Mutating a minibinder against a COQ10 START domain protein

The target, coenzyme Q-binding protein COQ10 START domain-containing protein: MKIYTLHKKQKLPITVKQAWDFLSDPKNLKTITPDYMGFHILSGADRPMFAGQIIQYIVTPVLGIKTKWVTEITHVIDNHYFVDEQRFGPYALWHHKHFIKEIDGGIEMEDIIDYKVPFGFLGQLVHPILIRPKLEEIFNYRTKKLEALFGTY

The starting binder, a 67-residue minibinder: MSIAEEILEQAEDFENKSVEEIVKVLKELGVTKDNVEEIKEELKEYVEKGNNKSYFLVLGLDYIAKQ

This is the structural model for those sequences.
């Protein structure tokens, strides 16, 4: 039973508050997500982030397949850290840690995604071909979009 | 029962099978190059109705069909 990890870091020339206000608002996810993902919030994004928050989306990540995703925000430390976990969606496991750390001249954000694909070796077969490259593409877009919004560190 | 429905019924057993065994099961169920796109479309409907894990079945069939 294999759990994969995607680990990304990015520095931005902004304050912790600017980074937190942007990243902790799920309505901003569309801004940093590729258009082809068809990201659309159904519910749960109408108040500040808190532990126990349930957010529902529609996304169309690969092959034009529309999927419903239900996320729970399980941990929140204001201006520093939050965790989103899949409660309903296509993965067997999805656990995404978001960190924000102050550094000289800005912040460093860190994303750690631990995830598991379903259906044993069938899921593991498609992971390196379709899943991992797509996740890399999504995070490359996110990196460029954040730099366009906030500048290069 | 459609081929897509039979795949869904057996999908939990895929956890314990090799790729070669999964391909053999799919062929025994009647998956071919001629029908795989129709099967994928039916599975996509299951995803949209809330069977979200079927999403990976569509991806697996798409990969296998392109080999």
């Amino acid at each position: 039973m294999k759990i994969y990890t995607l680990h990304k870091k990015q520095k931005l020339p902004i304050t912790v508050k600017q980074a937190w206000d942007f990243l902790s608002d799920p309505k901003n996810l569309k801004t940093i997500t590729p258009d082809y993902m068809g990201f659309h919030i159904l519910s749960g994004a109408d108040r500040p982030m808190f532990a126990g928050q349930i957010i529902q989306y529609i996304v169309t990540p690969v092959l034009g397949i529309k999927t419903k995703w239900v996320t729970e925000i399980t941990h929140v430390i204001d201006n520093h850290y939050f965790v989103d976990e899949q409660r309903f969606g296509p993965y067997a496991l999805w656990h995404h840690k978001h960190f924000i750390k102050e550094i000289d001249g800005g912040i460093e954000m860190e994303d750690i995604i631990d995830y598991k694909v379903p259906f044993g070796f069938l899921g593991q077969l498609v992971h390196p071909i379709l899943i991992r490259p797509k996740l890399e593409e999504i995070f490359n877009y996110r990196t460029k979009k954040l730099e366009a919004l906030f500048g290069t560190y | 029962m459609s081929i897509a429905e039979e795949i869904l019924e057996q999908a939990e057993d895929f956890e314990n099978k090799s790729v070669e065994e999964i391909v053999k099961v799919l062929k025994e169920l009647g998956v071919t190059k001629d029908n795989v796109e129709e099967i994928k479309e039916e599975l996509k409907e299951y995803v949209e109705k809330g069977n979200n894990k079927s999403y990976f079945l569509v991806l697996g069939l798409d990969y296998i069909a392109k080999q």

The site takes in target residues P61 to K68, a loop at G89 to Y91, and a loop at V117 to G120 that leads into a helical stretch from F121 to I131. All structures and binding outcomes here are computed, and none has been measured. Each step mutates the incumbent, the best binder so far. At first that is the starting design, which has no reliably predicted position on the target.

With F56V and L57Y, both in binder helix 4, is predicted binding tightened or loosened? Loosened, by the look of it. One aromatic ring is removed and another added next door, but neither design docks convincingly, so contacts cannot explain the loss.

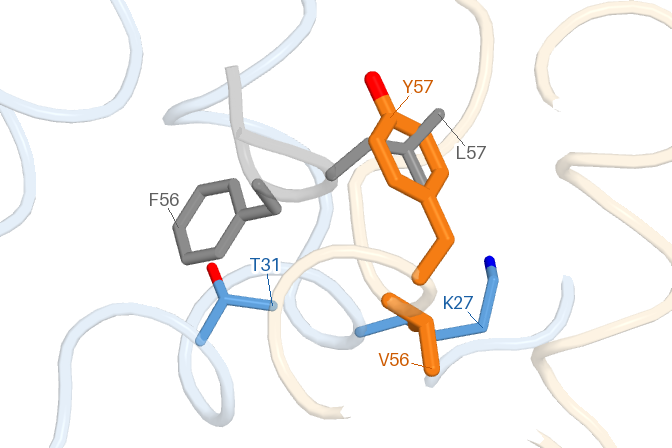
F56V and L57Y near target K27 and T31, with the old binder laid onto the new pose, old side chains gray, new ones orange and target residues blue. Each close-up shows one of several predicted models, with close polar atoms joined by dashes; the text counts only contacts that most of the models share.

Should we expect E15Q, in a binder loop, and K53Y, in helix 4, to leave binding intact or change it? Change it, for the worse, the prediction says. Two charges are gone, and the placement remains uncertain.

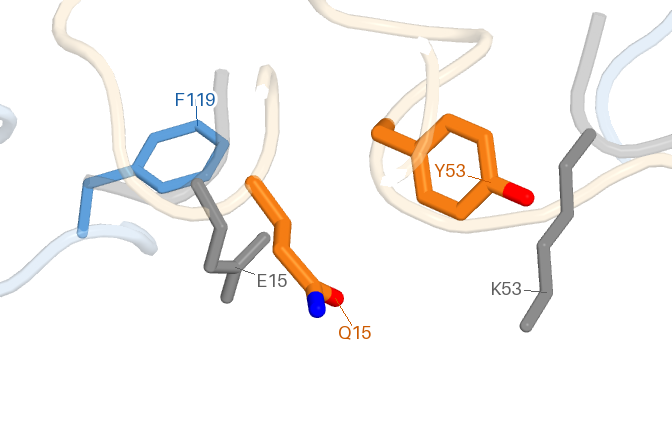
E15Q and K53Y with target F119, the old binder laid onto the new pose.

Can a variant with A11T in helix 1 and F56R and L59F in helix 4 out-bind the incumbent? No, it is predicted to fall short. Trading a ring for a charge may cost hydrophobic surface, though there is no dependable pose to confirm this.

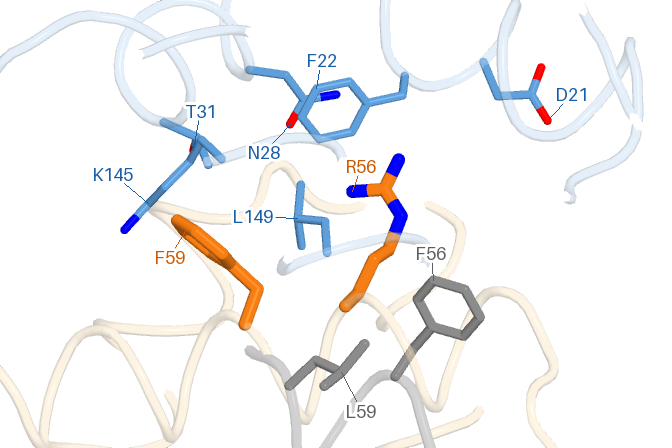
F56R and L59F near target D21, F22, N28 and L149, the old binder laid onto the new pose.

Do E12L in helix 1 and E15G in the loop make this a weaker binder? Yes, weaker as modelled. Two acidic side chains are lost and glycine may loosen the loop, but the binder still finds no definite site.

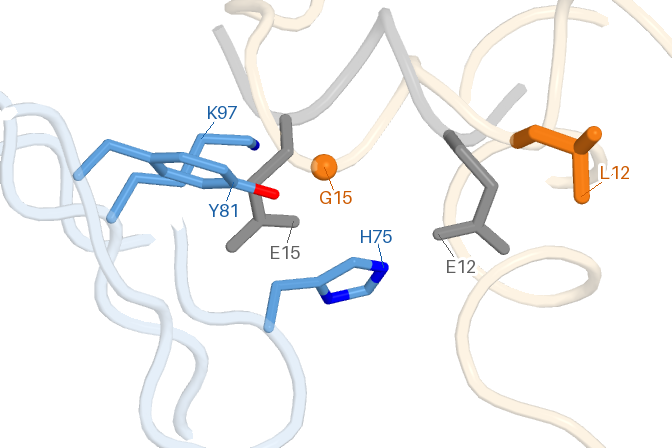
E15G and E12L near target H75, Y81 and K97, the old binder laid onto the new pose.

Is A11L in helix 1, with N52I and K53T in helix 4, a good or a bad idea for binding? A bad one, as predicted binding drops. This added hydrophobic surface does not settle the binder onto the target.

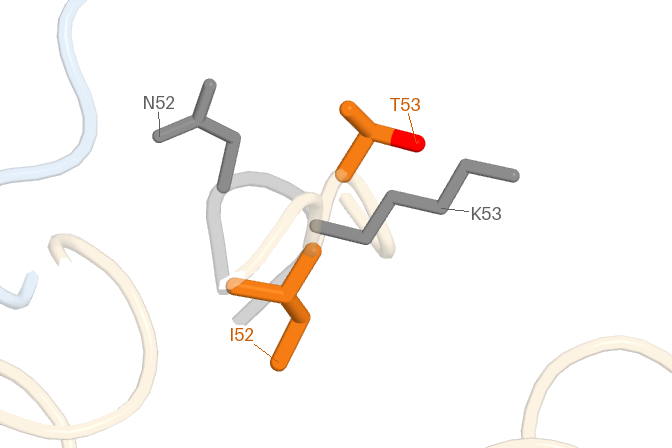
N52I and K53T, the old binder laid onto the new pose, with no target residue close enough to draw.

Is the loop mutation E15L, taken alone, enhancing, neutral or detrimental for computed affinity? Detrimental. Every replacement of binder E15 so far accompanies a loss, and this one isolates it. The glutamate seems useful, although the uncertain poses cannot show why.

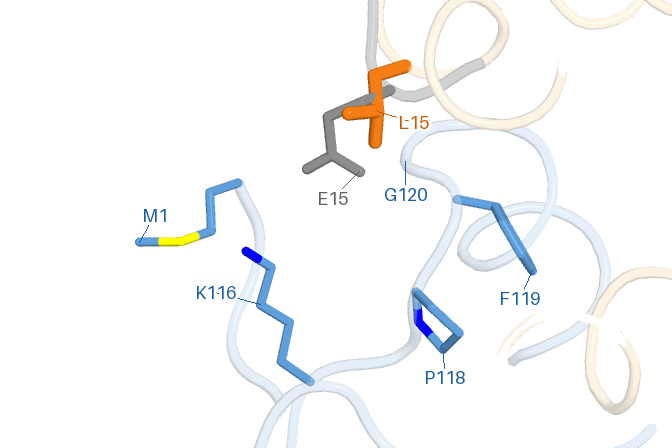
E15L near target M1, K116, P118, F119 and G120.

With E12V in helix 1 and K53Q and D62L in helix 4, is modelled binding tightened or loosened? Seemingly neither. Removing three charges leaves the docking unresolved, and the starting design remains the incumbent.

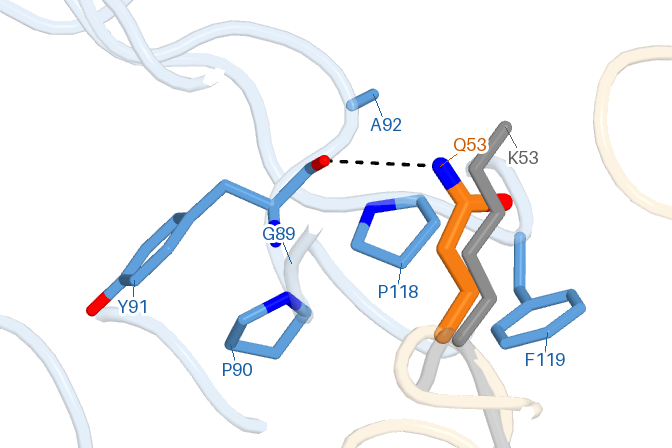
K53Q near target G89, P90, Y91, P118 and F119.

Should we expect Y55L and I64L, both in helix 4, to leave binding intact or change it? Change it, for the better, by prediction, and both are carried forward. A credible pose now appears, with binder L55 against target I65 and P90, and binder L64 against target L122. Leucine plausibly suits these nonpolar surfaces, but neither mutation can take the credit alone.

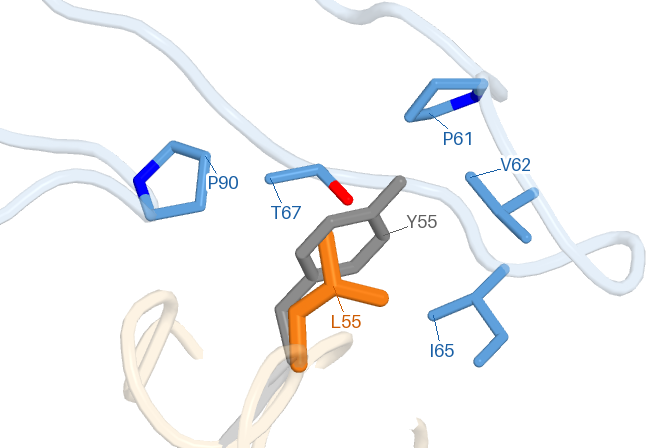
Y55L near target P61, V62, I65, T67 and P90.

Binder F14, in helix 1, rests against target F119 and L122. Can the F14R variant out-bind the incumbent? No, its predicted binding falls short, and the pose becomes unreliable. A charged arginine is probably a poor substitute for a ring beside these two hydrophobic side chains.

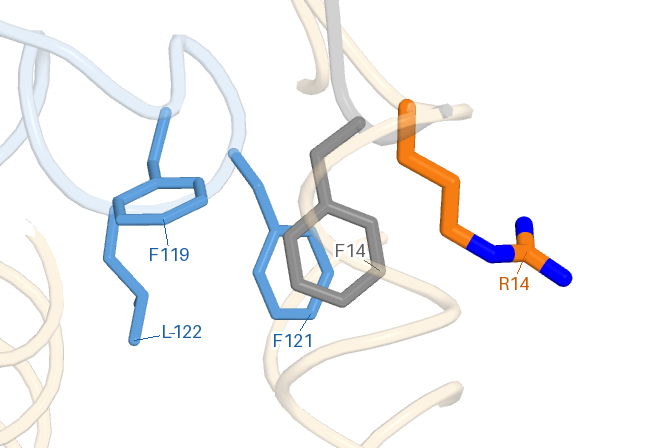
F14R near target F119, F121 and L122.

Binder A11 touches target F119, binder L59 meets target V62, L63, V126 and L130, and binder Y63 lies on target L125 and I129. Do A11G, L59I and Y63L weaken binding? Yes, the prediction is weaker, and the placement is no longer clear. Trimming or reshaping three nonpolar contacts may spoil the fit, but their effects cannot be separated.

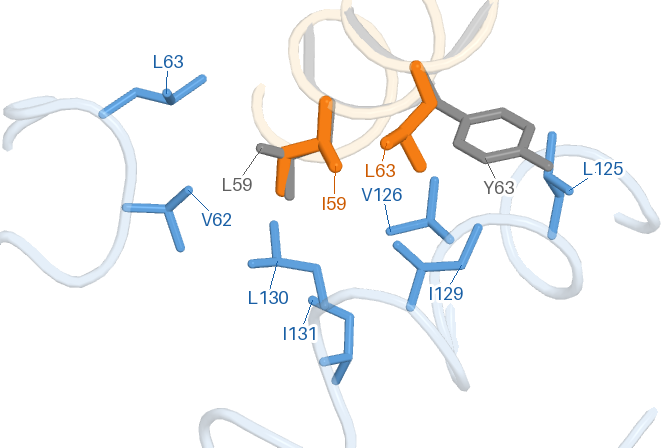
L59I and Y63L near target V62, L63, L125, V126, I129 and L130.

Binder L57, in helix 4, also leans on target F119. Is L57K a good or a bad idea for binding? A bad one, as predicted binding drops sharply and the defined pose is lost. The likely cost is a charge placed where leucine helps cover the target's ring.

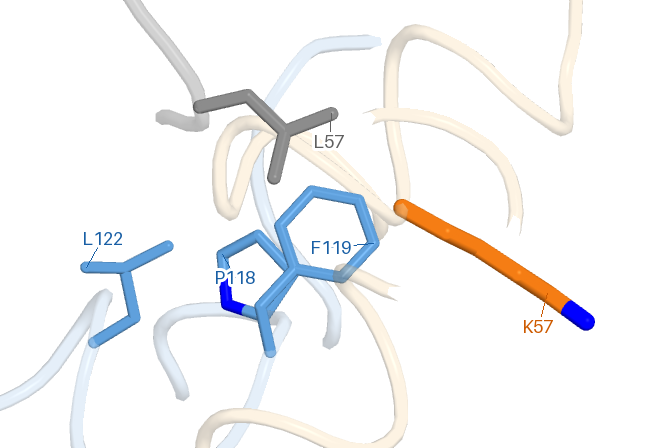
L57K near target P118, F119 and L122, the variant laid onto the earlier design's pose.

In helix 4, binder L55 touches target I65 and P90, while binder F56 nestles among target P90, Y91, V117, P118, F119, V126 and I131. Binder G60 only grazes target L122 and V126. Are L55F, F56I and G60K together enhancing, neutral or detrimental? Strongly detrimental to computed affinity, with no trustworthy pose left. Crowding at 55, loss of the ring at 56 or a buried charge at 60 could each be responsible.

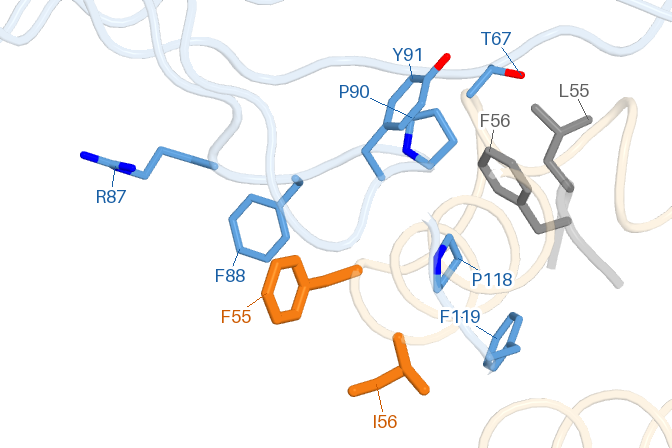
F56I and L55F near target T67, P90, Y91, P118 and F119, the variant laid onto the earlier design's pose.

Binder N52, in helix 4, touches target T67, G89 and P90 and hydrogen-bonds to the backbone of target K68. With N52S, is predicted binding tightened or loosened? Tightened, and by a lot, making this the new incumbent. Serine keeps the hydrogen bond and the contacts with target G89 and P90, while binder V47 takes over against target T67. The shorter side chain may let the surfaces sit closer without giving up the polar link.

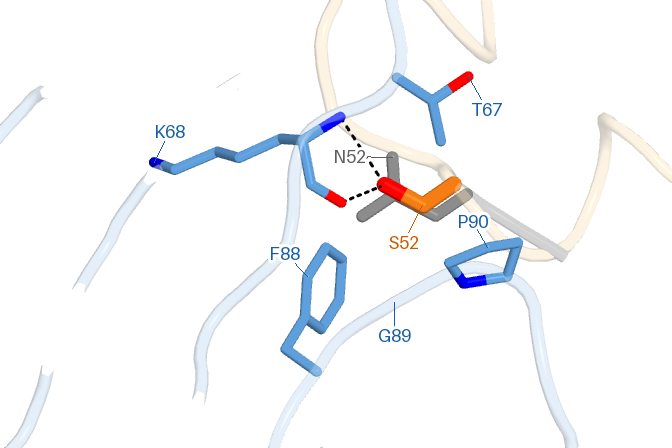
N52S near target T67, K68, F88, G89 and P90.

Binder A11 touches target F119, binder L26 in helix 2 has no consistent partner, and binder G60 just brushes target L122 and V126. Should we expect A11S, L26F and G60Y to leave binding intact or change it? Change it, for the better, as computed, and all three are kept. Binder S11 stays on target F119, binder F26 reaches target L122, and binder Y60 covers target L122, L125 and V126. The rings probably fill space along the target helix, though no mutation is tested alone.

Elsewhere, binder E48 gains a hydrogen bond to the backbone of target K66, and binder L57 and D62 pick up target L122 and L63, respectively. Binder V19, Y63 and L64 lose touch with target L125, V126 and L122, in that order.

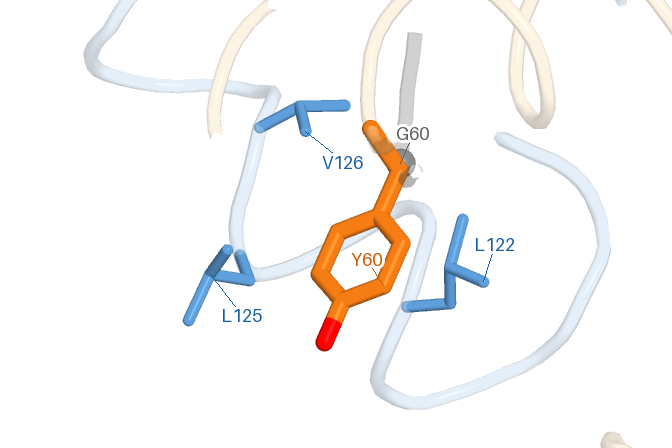
G60Y near target L122, L125 and V126.

Binder E15 lies against target F119 and hydrogen-bonds to the backbone of target F119 and G120, while binder F56 occupies its hydrophobic pocket. Can a variant with E15Y and F56I out-bind the incumbent? No, it is predicted to fall far short. Binder Y15 touches target M1 and G120 without those hydrogen bonds, and binder I56 retains only target P118, F119 and I131. Both losses probably matter, and gains elsewhere, including a hydrogen bond from binder K53 to the backbone of target G89, do not compensate.

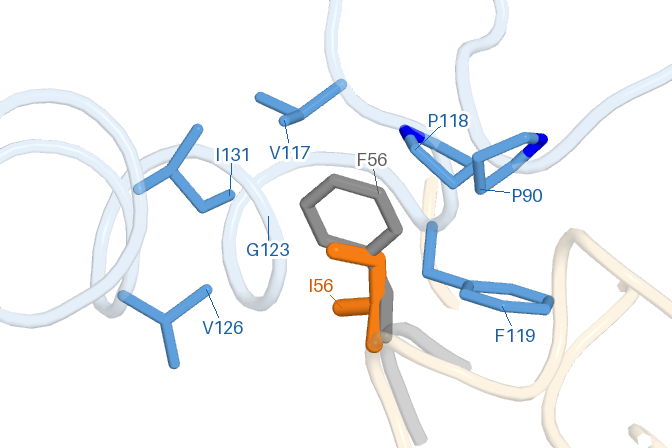
F56I near target P90, V117, P118, F119, V126 and I131.

Binder S11 touches target F119, binder S52 bonds to the backbone of target K68, and binder L59 meets target V62 and L130. Do S11A, S52H and L59I make a weaker binder? Yes, far weaker as modelled. Alanine keeps its neighbor, and isoleucine trades target L130 for I131. Histidine lies on target F88, G89 and P90, bonding to the G89 backbone instead, and binder E48 loses its bond to target K66. Bulk at 52 may disrupt these backbone links, but that mutation is not isolated.

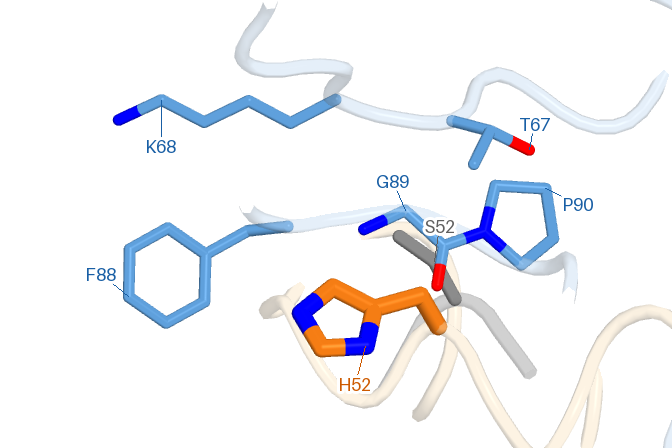
S52H near target T67, K68, F88, G89 and P90.

Binder Y63, late in helix 4, lies on target L125 and I129. Is Y63H a good or a bad idea for binding? Neither, really, as predicted binding holds about steady and the incumbent stays. Histidine touches only target I129, which suggests that this position's contact with target L125 is dispensable.

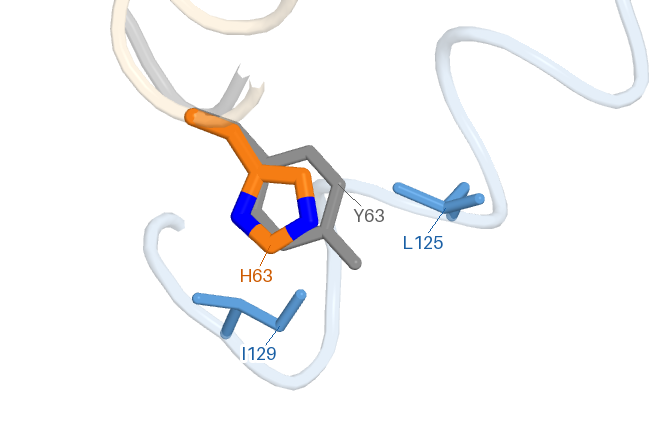
Y63H near target L125 and I129.

The best design overall carries A11S, L26F, N52S, Y55L, G60Y and I64L. It has a confidently modelled interface and is predicted to bind far better than the start.

Its sequence: MSIAEEILEQSEDFENKSVEEIVKVFKELGVTKDNVEEIKEELKEYVEKGNSKSLFLVLYLDYLAKQ

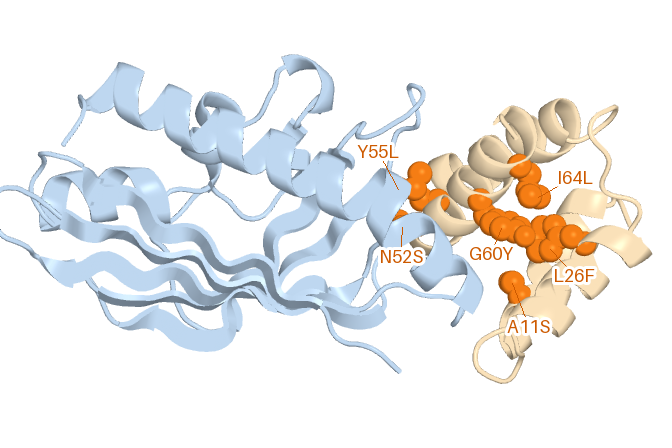
The whole final complex, target pale blue and binder pale orange, with side chains that differ from the start as orange spheres.

The predictions favor a binder whose helix 4 presents a fitted hydrophobic face. Binder F56 sits at its center, bridging two target loops and the helical stretch, and every variant replacing it fares worse, though always alongside other mutations. Leucines at binder 55, 57 and 59 surround it. Rings at binder 14, 26 and 60 gather around target L122, with the latter two supported only as part of a group, while binder 63 accepts either tyrosine or histidine.

At the edges, the predictions favor polar side chains that reach the target's backbone: a small serine at binder 52 for target K68, glutamate at binder 15 for target F119 and G120, and perhaps the untested binder E48 for target K66. They argue against positive charges at binder 14 or 57, beside target F119, and against replacing binder E15. Less directly, they also disfavor bulk at binder 52 and the loss of leucine at binder 59.